# Reading a minibinder's interface with a cyanobacterial SRPBCC protein

The binder covered a largely hydrophobic surface where a protruding loop and its flanking strands lie beside a second loop and an arginine-bearing helix. The target was an SRPBCC family protein from Cyanobacteriota, possibly a single domain of it. All structures and effects on binding described here were calculated, and none was measured.

Target sequence: MDLLFSDETGKSNDQLGAVEGLPPGELQAVEITTKAEGRSRLLTASITVPRALEQVWQVLTDYEALADFIPNLAESNLSHDSQGRILLEQVGSQNVLFLNFSARVVLLMEEHYPNEIRFEMQEGDFQEFRGCWQLDPEAEGSRLTYRLQVLPKRLTPVIAIERCLKRELSANLLAVRQQVCERYPTS

Starting binder, 66 residues: MSEKDRKIVSDLVAKGKEYKRDIRDGKIFRAIVLKTLKENFDDPEMQEAMYRIITLFLIDEIQEEQ

Predicted starting complex, target first:
């Protein structure tokens, strides 16, 4: 599978040094790997963002706005539990041939500004769903990494879930990069 | 999950791939899926589980072709 391989018409990624001027929406940037442990999957996806990690943080922690630009994210609802901890309810939804697949999670979010947002499902449509967003500085911006450990419910076909998640993670990281660049234009 | 159950899912997924490019065919396919599941599974919870599995496979298979 070559989800990271692209035959995009603009093979102009041979620009020298800086990433400024890189066309928005260029697809070659997402690195993604998967590790299987039984039915559990550990997915890691990574992209460079030509902005400071603090700017990426602002986009990622604007939790209810995520549904405005993340593909297939139908709902992203912020609340707090009785201890004041951050709860984020998210619903992903896709249609195919008038069939609908949706998955709901309620995530407990732990913010470790500016480098890490941890999440763990408290209830939802998986058996396990936990991970983090990581932000690391780079010479010309930052690196955004998403790590997810997921265990689907017993009847769910793990391979199909894994492939769908890989496609979604790639699209989501690209959408985050685009949103950050739009919110924080260089000039 | 029985071998019969797996065949029902497999056959519906294969059939769905024949319909993937036509919205009218999609409405017809949805009706076939719902009818087939109702005829082959008495338990509504199992009908829902199979519906989700079929949908997930079709999302995967159709997106793989893109």
């Amino acid at each position: 599978m070559d989800l990271l391989f692209s035959d995009e018409t603009g093979k102009s990624n041979d620009q020298l040094g800086a990433v400024e001027g890189l066309p928005p929406g260029e697809l070659q940037a997402v690195e993604i790997t998967t590790k299987a442990e039984g039915r559990s999957r550990l997915l890691t996806a990574s992209i460079t963002v030509p902005r400071a990690l603090e700017q990426v943080w602002q986009v990622l922690t604007d939790y209810e706005a995520l549904a405005d630009f993340i593909p297939n994210l139908a709902e992203s609802n912020l609340s707090h539990d009785s201890q004041g901890r951050i709860l984020l309810e998210q619903v992903g939804s896709q249609n195919v041939l008038f069939l609908n697949f949706s998955a709901r999670v309620v995530l407990l979010m732990e913010e470790h500004y500016p480098n890490e947002i941890r999440f763990e499902m408290q209830e939802g449509d998986f058996q396990e769903f936990r991970g983090c967003w990581q932000l690391d500085p780079e010479a010309e911006g930052s690196r955004l990494t998403y790590r997810l450990q997921v265990l689907p419910k017993r009847l769910t076909p793990v391979i199909a879930i894994e492939r769908c998640l890989k496609r979604e993670l790639s699209a989501n990281l690209l959408a985050v990069r685009q949103q950050v660049c739009e919110r924080y234009p260089t000039s | 999950m029985s071998e019969k159950d797996r065949k029902i899912v497999s056959d519906l997924v294969a059939k769905g791939k024949e319909y993937k490019r036509d919205i009218r065919d999609g409405k017809i396919f949805r009706a076939i899926v719902l009818k087939t599941l109702k005829e082959n599974f008495d338990d509504p919870e199992m009908q829902e589980a199979m519906y989700r599995i079929i949908t997930l496979f079709l999302i995967d298979e159709i997106q793989e072709e893109q």

The binder's second helix faced the target loop L97–F98. Its third helix ran across target L99–S102, the L155–P157 loop and the A160–R167 helix. Every change below was made in the binder, and each variant was compared with the running best, initially the starting design.

## 1. Positions 51, 55, 56 and 62

Y51->H, T55->I, L56->I and I62->M together gave a predicted loss. The original third-helix residues had covered target V96, L99–F101 and the region around A160. The variant could not be placed reliably, and no single change could be blamed.

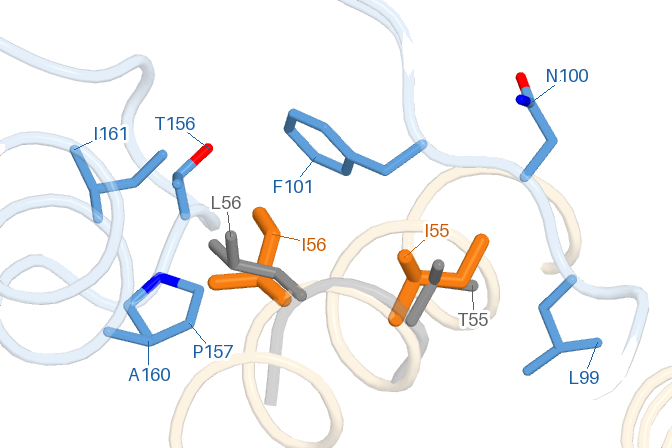
L56->I and T55->I laid onto the earlier pose near target L99, F101 and I161, with old side chains gray, new ones orange and target residues blue. Only one of the repeated predictions is pictured each time, with dashes for its possible hydrogen bonds; some don't hold up in repeat predictions, and the text doesn't count them.

## 2. Position 56

L56->F was disfavored by the calculation. Leucine had nestled among target F101, P157, A160, I161 and C164. Phenylalanine left the pose uncertain, suggesting that this hollow had little room for a rigid ring, however hydrophobic.

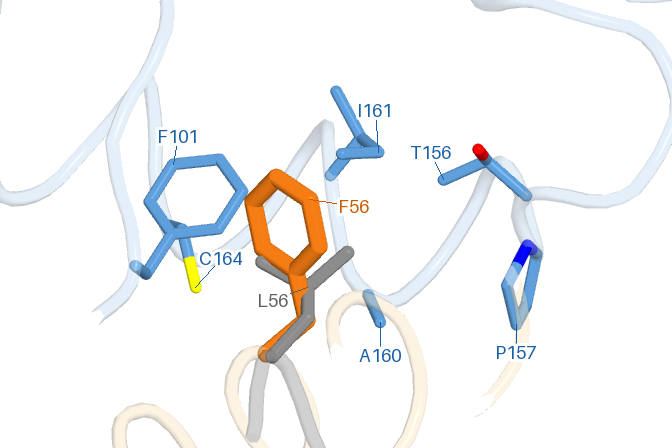
L56->F among target F101, P157, A160, I161 and C164.

## 3. Positions 51 and 55

Y51->W with T55->Q came out about level in the prediction and was not kept. Binder Y51 had touched target L99 and hydrogen-bonded to the N100 backbone, while tryptophan made no lasting contact. In a shifted pose, binder Q55 supplied both interactions, perhaps compensating, though it lacked threonine's contact with target F101.

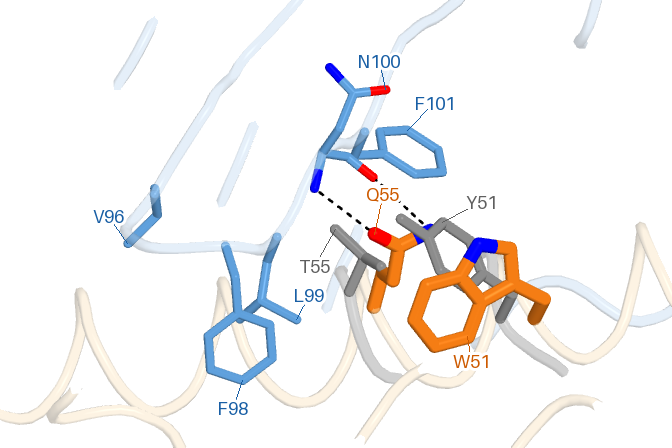
T55->Q and Y51->W beside target L99, N100 and F101.

## 4. Positions 27, 52, 56 and 59

With K27->I, R52->S, L56->Y and I59->Y, the modelled interaction got much weaker. Binder K27 had rested on target F98, and the other three all touched target F101. No dependable pose emerged. Two new rings may have crowded the site, but their effect was not isolated.

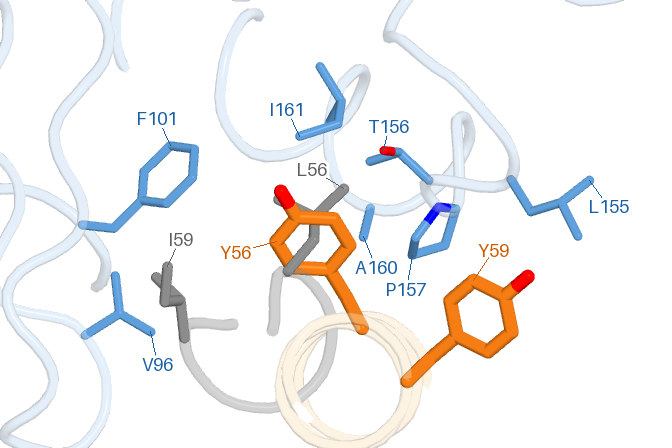
L56->Y and I59->Y near target V96, F101 and P157.

## 5. Positions 29 and 53

F29->I and I53->Q brought a large predicted loss. Binder F29 had contacted target L97 and L99, and binder I53 had met target L155 and P157. Shrinking one side chain and making the other polar plausibly weakened two separate hydrophobic contacts, although the placement was too uncertain to tell.

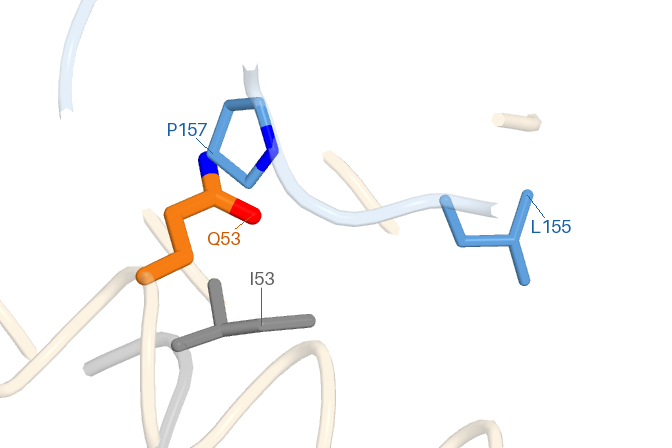
I53->Q beside target L155 and P157.

## 6. Position 52

R52->Y came out behind in the prediction. This third-helix arginine had lain against target F101 and hydrogen-bonded to the S102 backbone. Tyrosine yielded no trustworthy pose, perhaps because its stiff ring could not do both jobs.

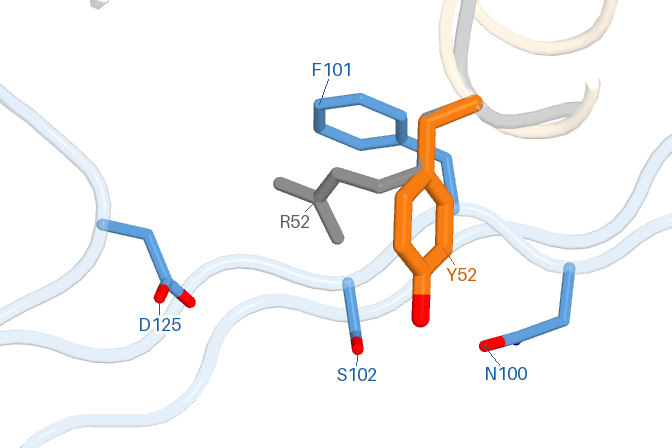
R52->Y laid onto the earlier pose near target F101 and S102.

## 7. Position 30

R30->V was predicted to be highly damaging. From the second helix, arginine had stretched along target F98 and L99. Short, branched valine probably lacked that reach, and the binder's placement became unclear.

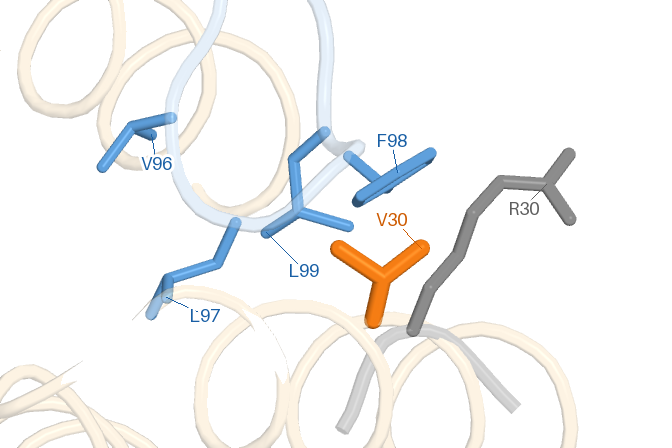
R30->V laid onto the earlier pose by target F98 and L99.

## 8. Positions 52 and 56

The calculation disfavored R52->V with L56->I. Both original residues had touched target F101, and the variant had no convincing pose. Valine cannot reproduce arginine's hydrogen bond, and isoleucine branches closer to the backbone than leucine, so either could have mattered.

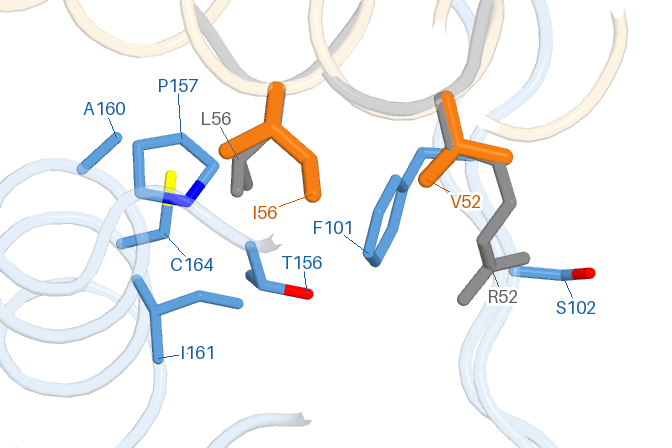
L56->I and R52->V laid onto the earlier pose near target F101, S102 and I161.

## 9. Position 63

Q63->I produced a large predicted gain and became the running best. Both side chains, near the end of the third helix, leaned against target R167, so the contacts alone did not explain the gain. Isoleucine may better suit the hydrocarbon stem that carries arginine's charged tip.

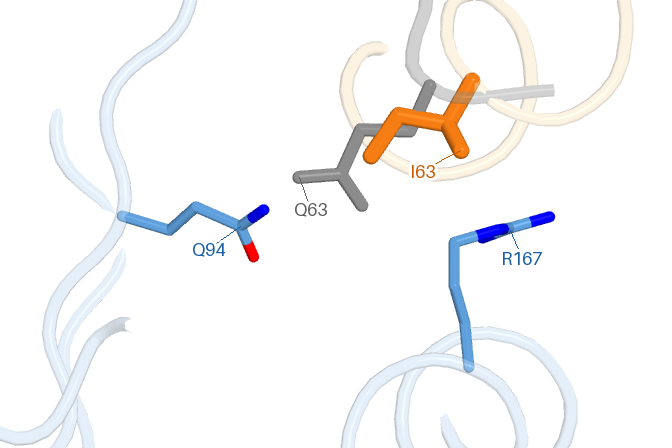
Q63->I near target Q94 and R167.

## 10. Position 57

The modelled interaction weakened with F57->M. The third-helix phenylalanine had touched target P157 and A160, whereas methionine reached only P157. The pose also moved, taking binder F29 off target L97 and L99 and onto F98. That wider rearrangement may have mattered more than the local loss.

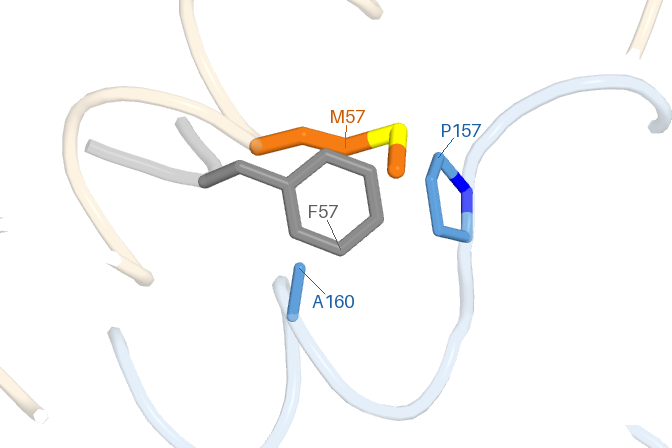
F57->M beside target P157 and A160.

## 11. Positions 26, 30, 59 and 64

G26->L, R30->I, I59->E and E64->A fell far behind in the prediction. Binder G26 had grazed the target loop where binder R30 rested, and binder E64 had formed a salt bridge with target R167. Position 59 brought charge to a largely nonpolar site by target V96, F101 and C164. Without a reliable pose, these liabilities could not be separated.

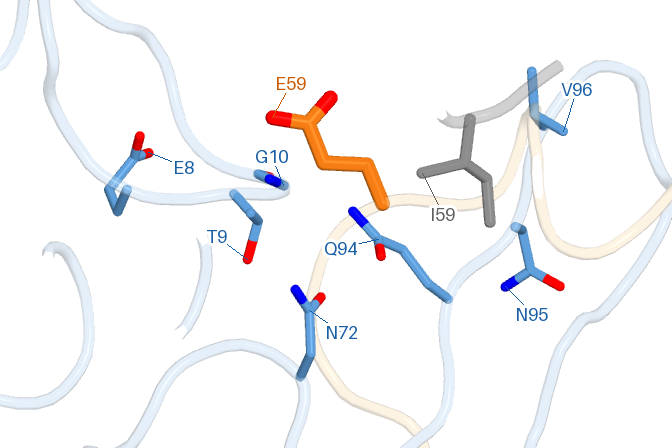
I59->E laid onto the earlier pose near target Q94, N95 and V96.

## 12. Positions 30 and 47

R30->Q with Q47->R was strongly disfavored by the calculation. Binder R30 had contacted target F98 and L99, while Q47, in the third helix, had no persistent partner. The variant's position was unresolved, leaving the cause open.

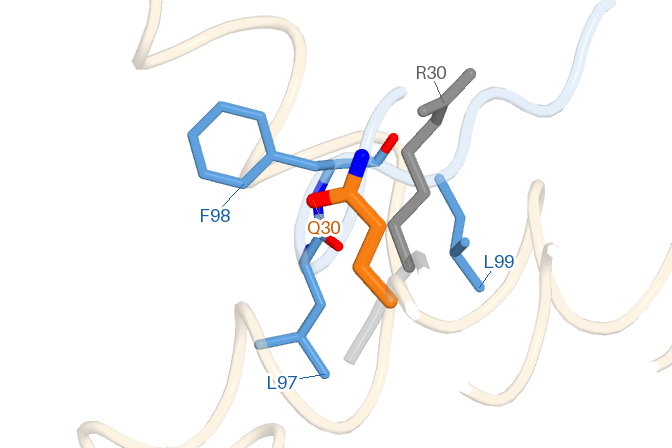
R30->Q laid onto the earlier pose by target L97, F98 and L99.

## 13. Positions 28 and 60

I28->P with D60->S was predicted to be advantageous, and both joined I63 in the running best. Position 28, in the second helix, stayed clear of the target. Serine gave up aspartate's salt bridge to target R163 but fitted against both R163 and A160. Binder E61 now paired with R163, and binder Q66 hydrogen-bonded to target R167. These contacts may have helped, but neither change was tested alone.

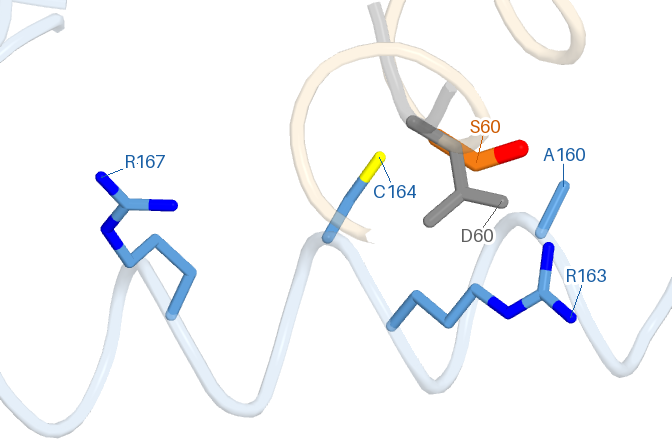
D60->S near target A160, R163 and R167.

## 14. Position 30

On its own, R30->Q caused a large predicted loss. Arginine had packed against target F98 and L99 and hydrogen-bonded to the F98 backbone. Here glutamine held none of these contacts, and the shifted binder also lost those of its Y19 and F29 with target L97. In this setting, the grip on the loop seemed to depend on position 30.

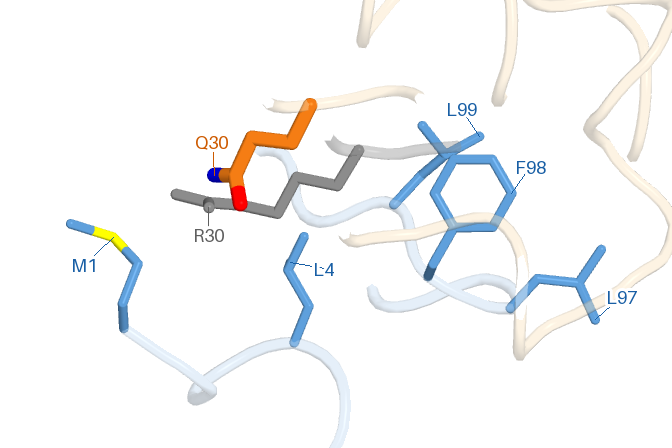
R30->Q beside target L97, F98 and L99.

## 15. Positions 29 and 30

F29->Y and R30->K made the modelled interaction far weaker. As the pose moved, the ring at binder position 29 traded target L97 for F98 while keeping L99. Lysine retained arginine's charge but neither its packing nor its hydrogen bond to target F98, so charge alone appeared insufficient.

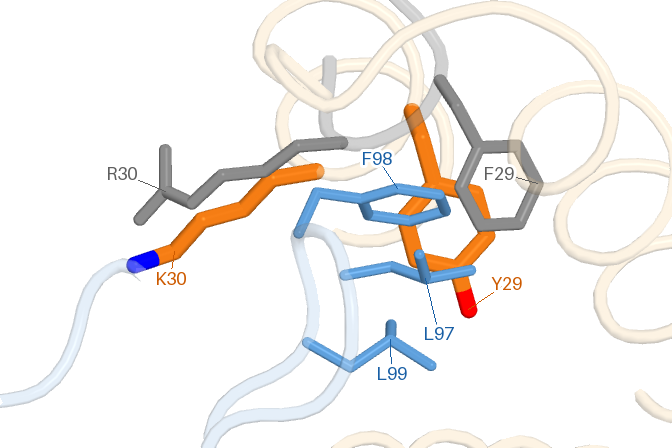
F29->Y and R30->K against target L97, F98 and L99.

## 16. Positions 52, 56, 64 and 66

R52->Y, L56->Q, E64->K and Q66->T were predicted to be very damaging. The changes replaced two partners of target F101, reversed a charge that had paired with target R163, and shortened the terminal residue bonded to target R167. Any could have contributed, and no credible pose remained.

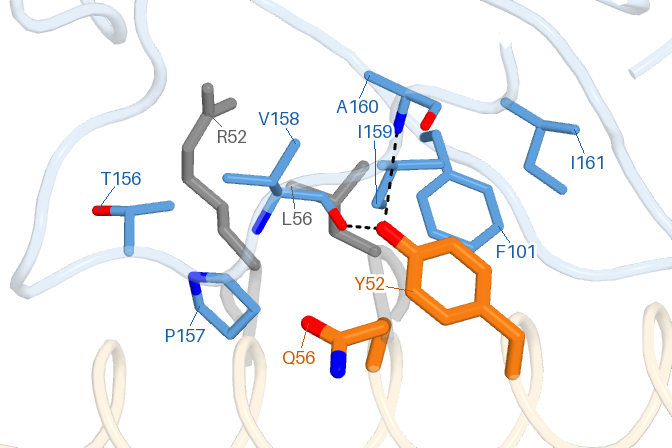
L56->Q and R52->Y near target F101, P157 and I161.

## 17. Positions 27, 29, 58 and 66

A large predicted loss followed K27->L, F29->I, L58->W and Q66->W. The first three original residues had covered target V96–L99, and binder Q66 had bonded to target R167. Two bulky tryptophans may have been hard to accommodate, but the uncertain pose could not confirm this.

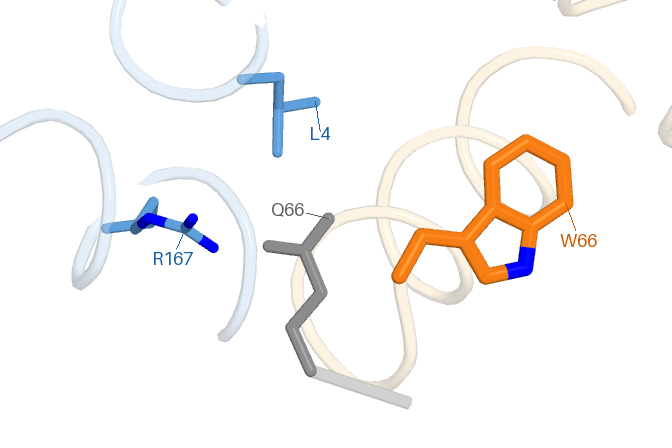
Q66->W laid onto the earlier pose near target L4 and R167.

## 18. Positions 22, 23, 30 and 57

D22->N, I23->G, R30->Q and F57->L came out ahead in the prediction, and all were kept. Positions 22 and 23, where the first helix gives way to a loop, had no stable target contact before or after. This time binder Q30 preserved arginine's packing and its hydrogen bond to the target F98 backbone.

Binder L57 kept target P157 but lost A160, and the binder's L56–P157 and E61–R163 contacts with the target disappeared. The contacts therefore did not explain the gain. The accompanying changes may have let glutamine sit differently than in variant 14.

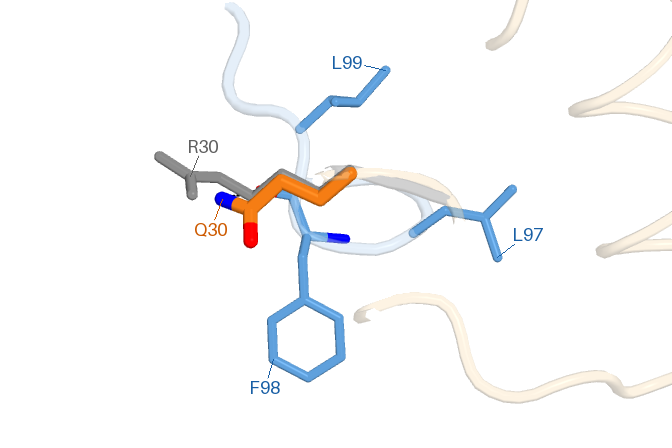
R30->Q by target L97, F98 and L99, with the old binder laid onto the new pose.

## The resulting design

Variant 18 was the best overall, far ahead of the start in the prediction and with a confidently modelled interface. It carried D22->N, I23->G, I28->P, R30->Q, F57->L, D60->S and Q63->I.

Final sequence: MSEKDRKIVSDLVAKGKEYKRNGRDGKPFQAIVLKTLKENFDDPEMQEAMYRIITLLLISEIIEEQ

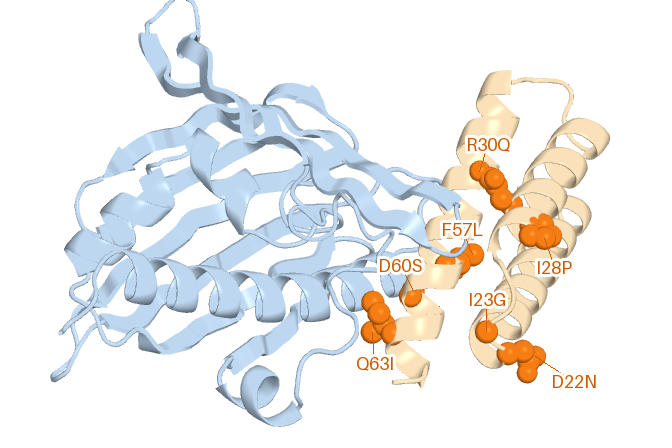
The final complex, with the target pale blue, the binder pale orange and side chains that differ from the start as orange spheres.

## What this target wants from a binder

The predictions favor a hydrophobic core with hydrogen bonds to exposed target backbone. Binder L56 sat against target F101, A160 and I161, supported by nonpolar I53, L57, L58 and I59 along the same helix. Binder Y51 and R52 combined packing with bonds to the target N100 and S102 backbones, and binder T55 lay across that strand.

At the target's L97–L99 loop, the predictions favor keeping binder F29 and giving position 30 a long side chain that both packs and hydrogen-bonds. Arginine served, while glutamine did so in only one combination. By the target's arginines, they favor nonpolar isoleucine at binder position 63, the clearest single gain. They also accommodate small serine at 60, with binder E64 and Q66 supplying polar partners.

The calculations argue against an aromatic ring at binder position 56, tyrosine at 52, valine at 30 and methionine at 57. Changes disfavored only in groups remain individually unresolved.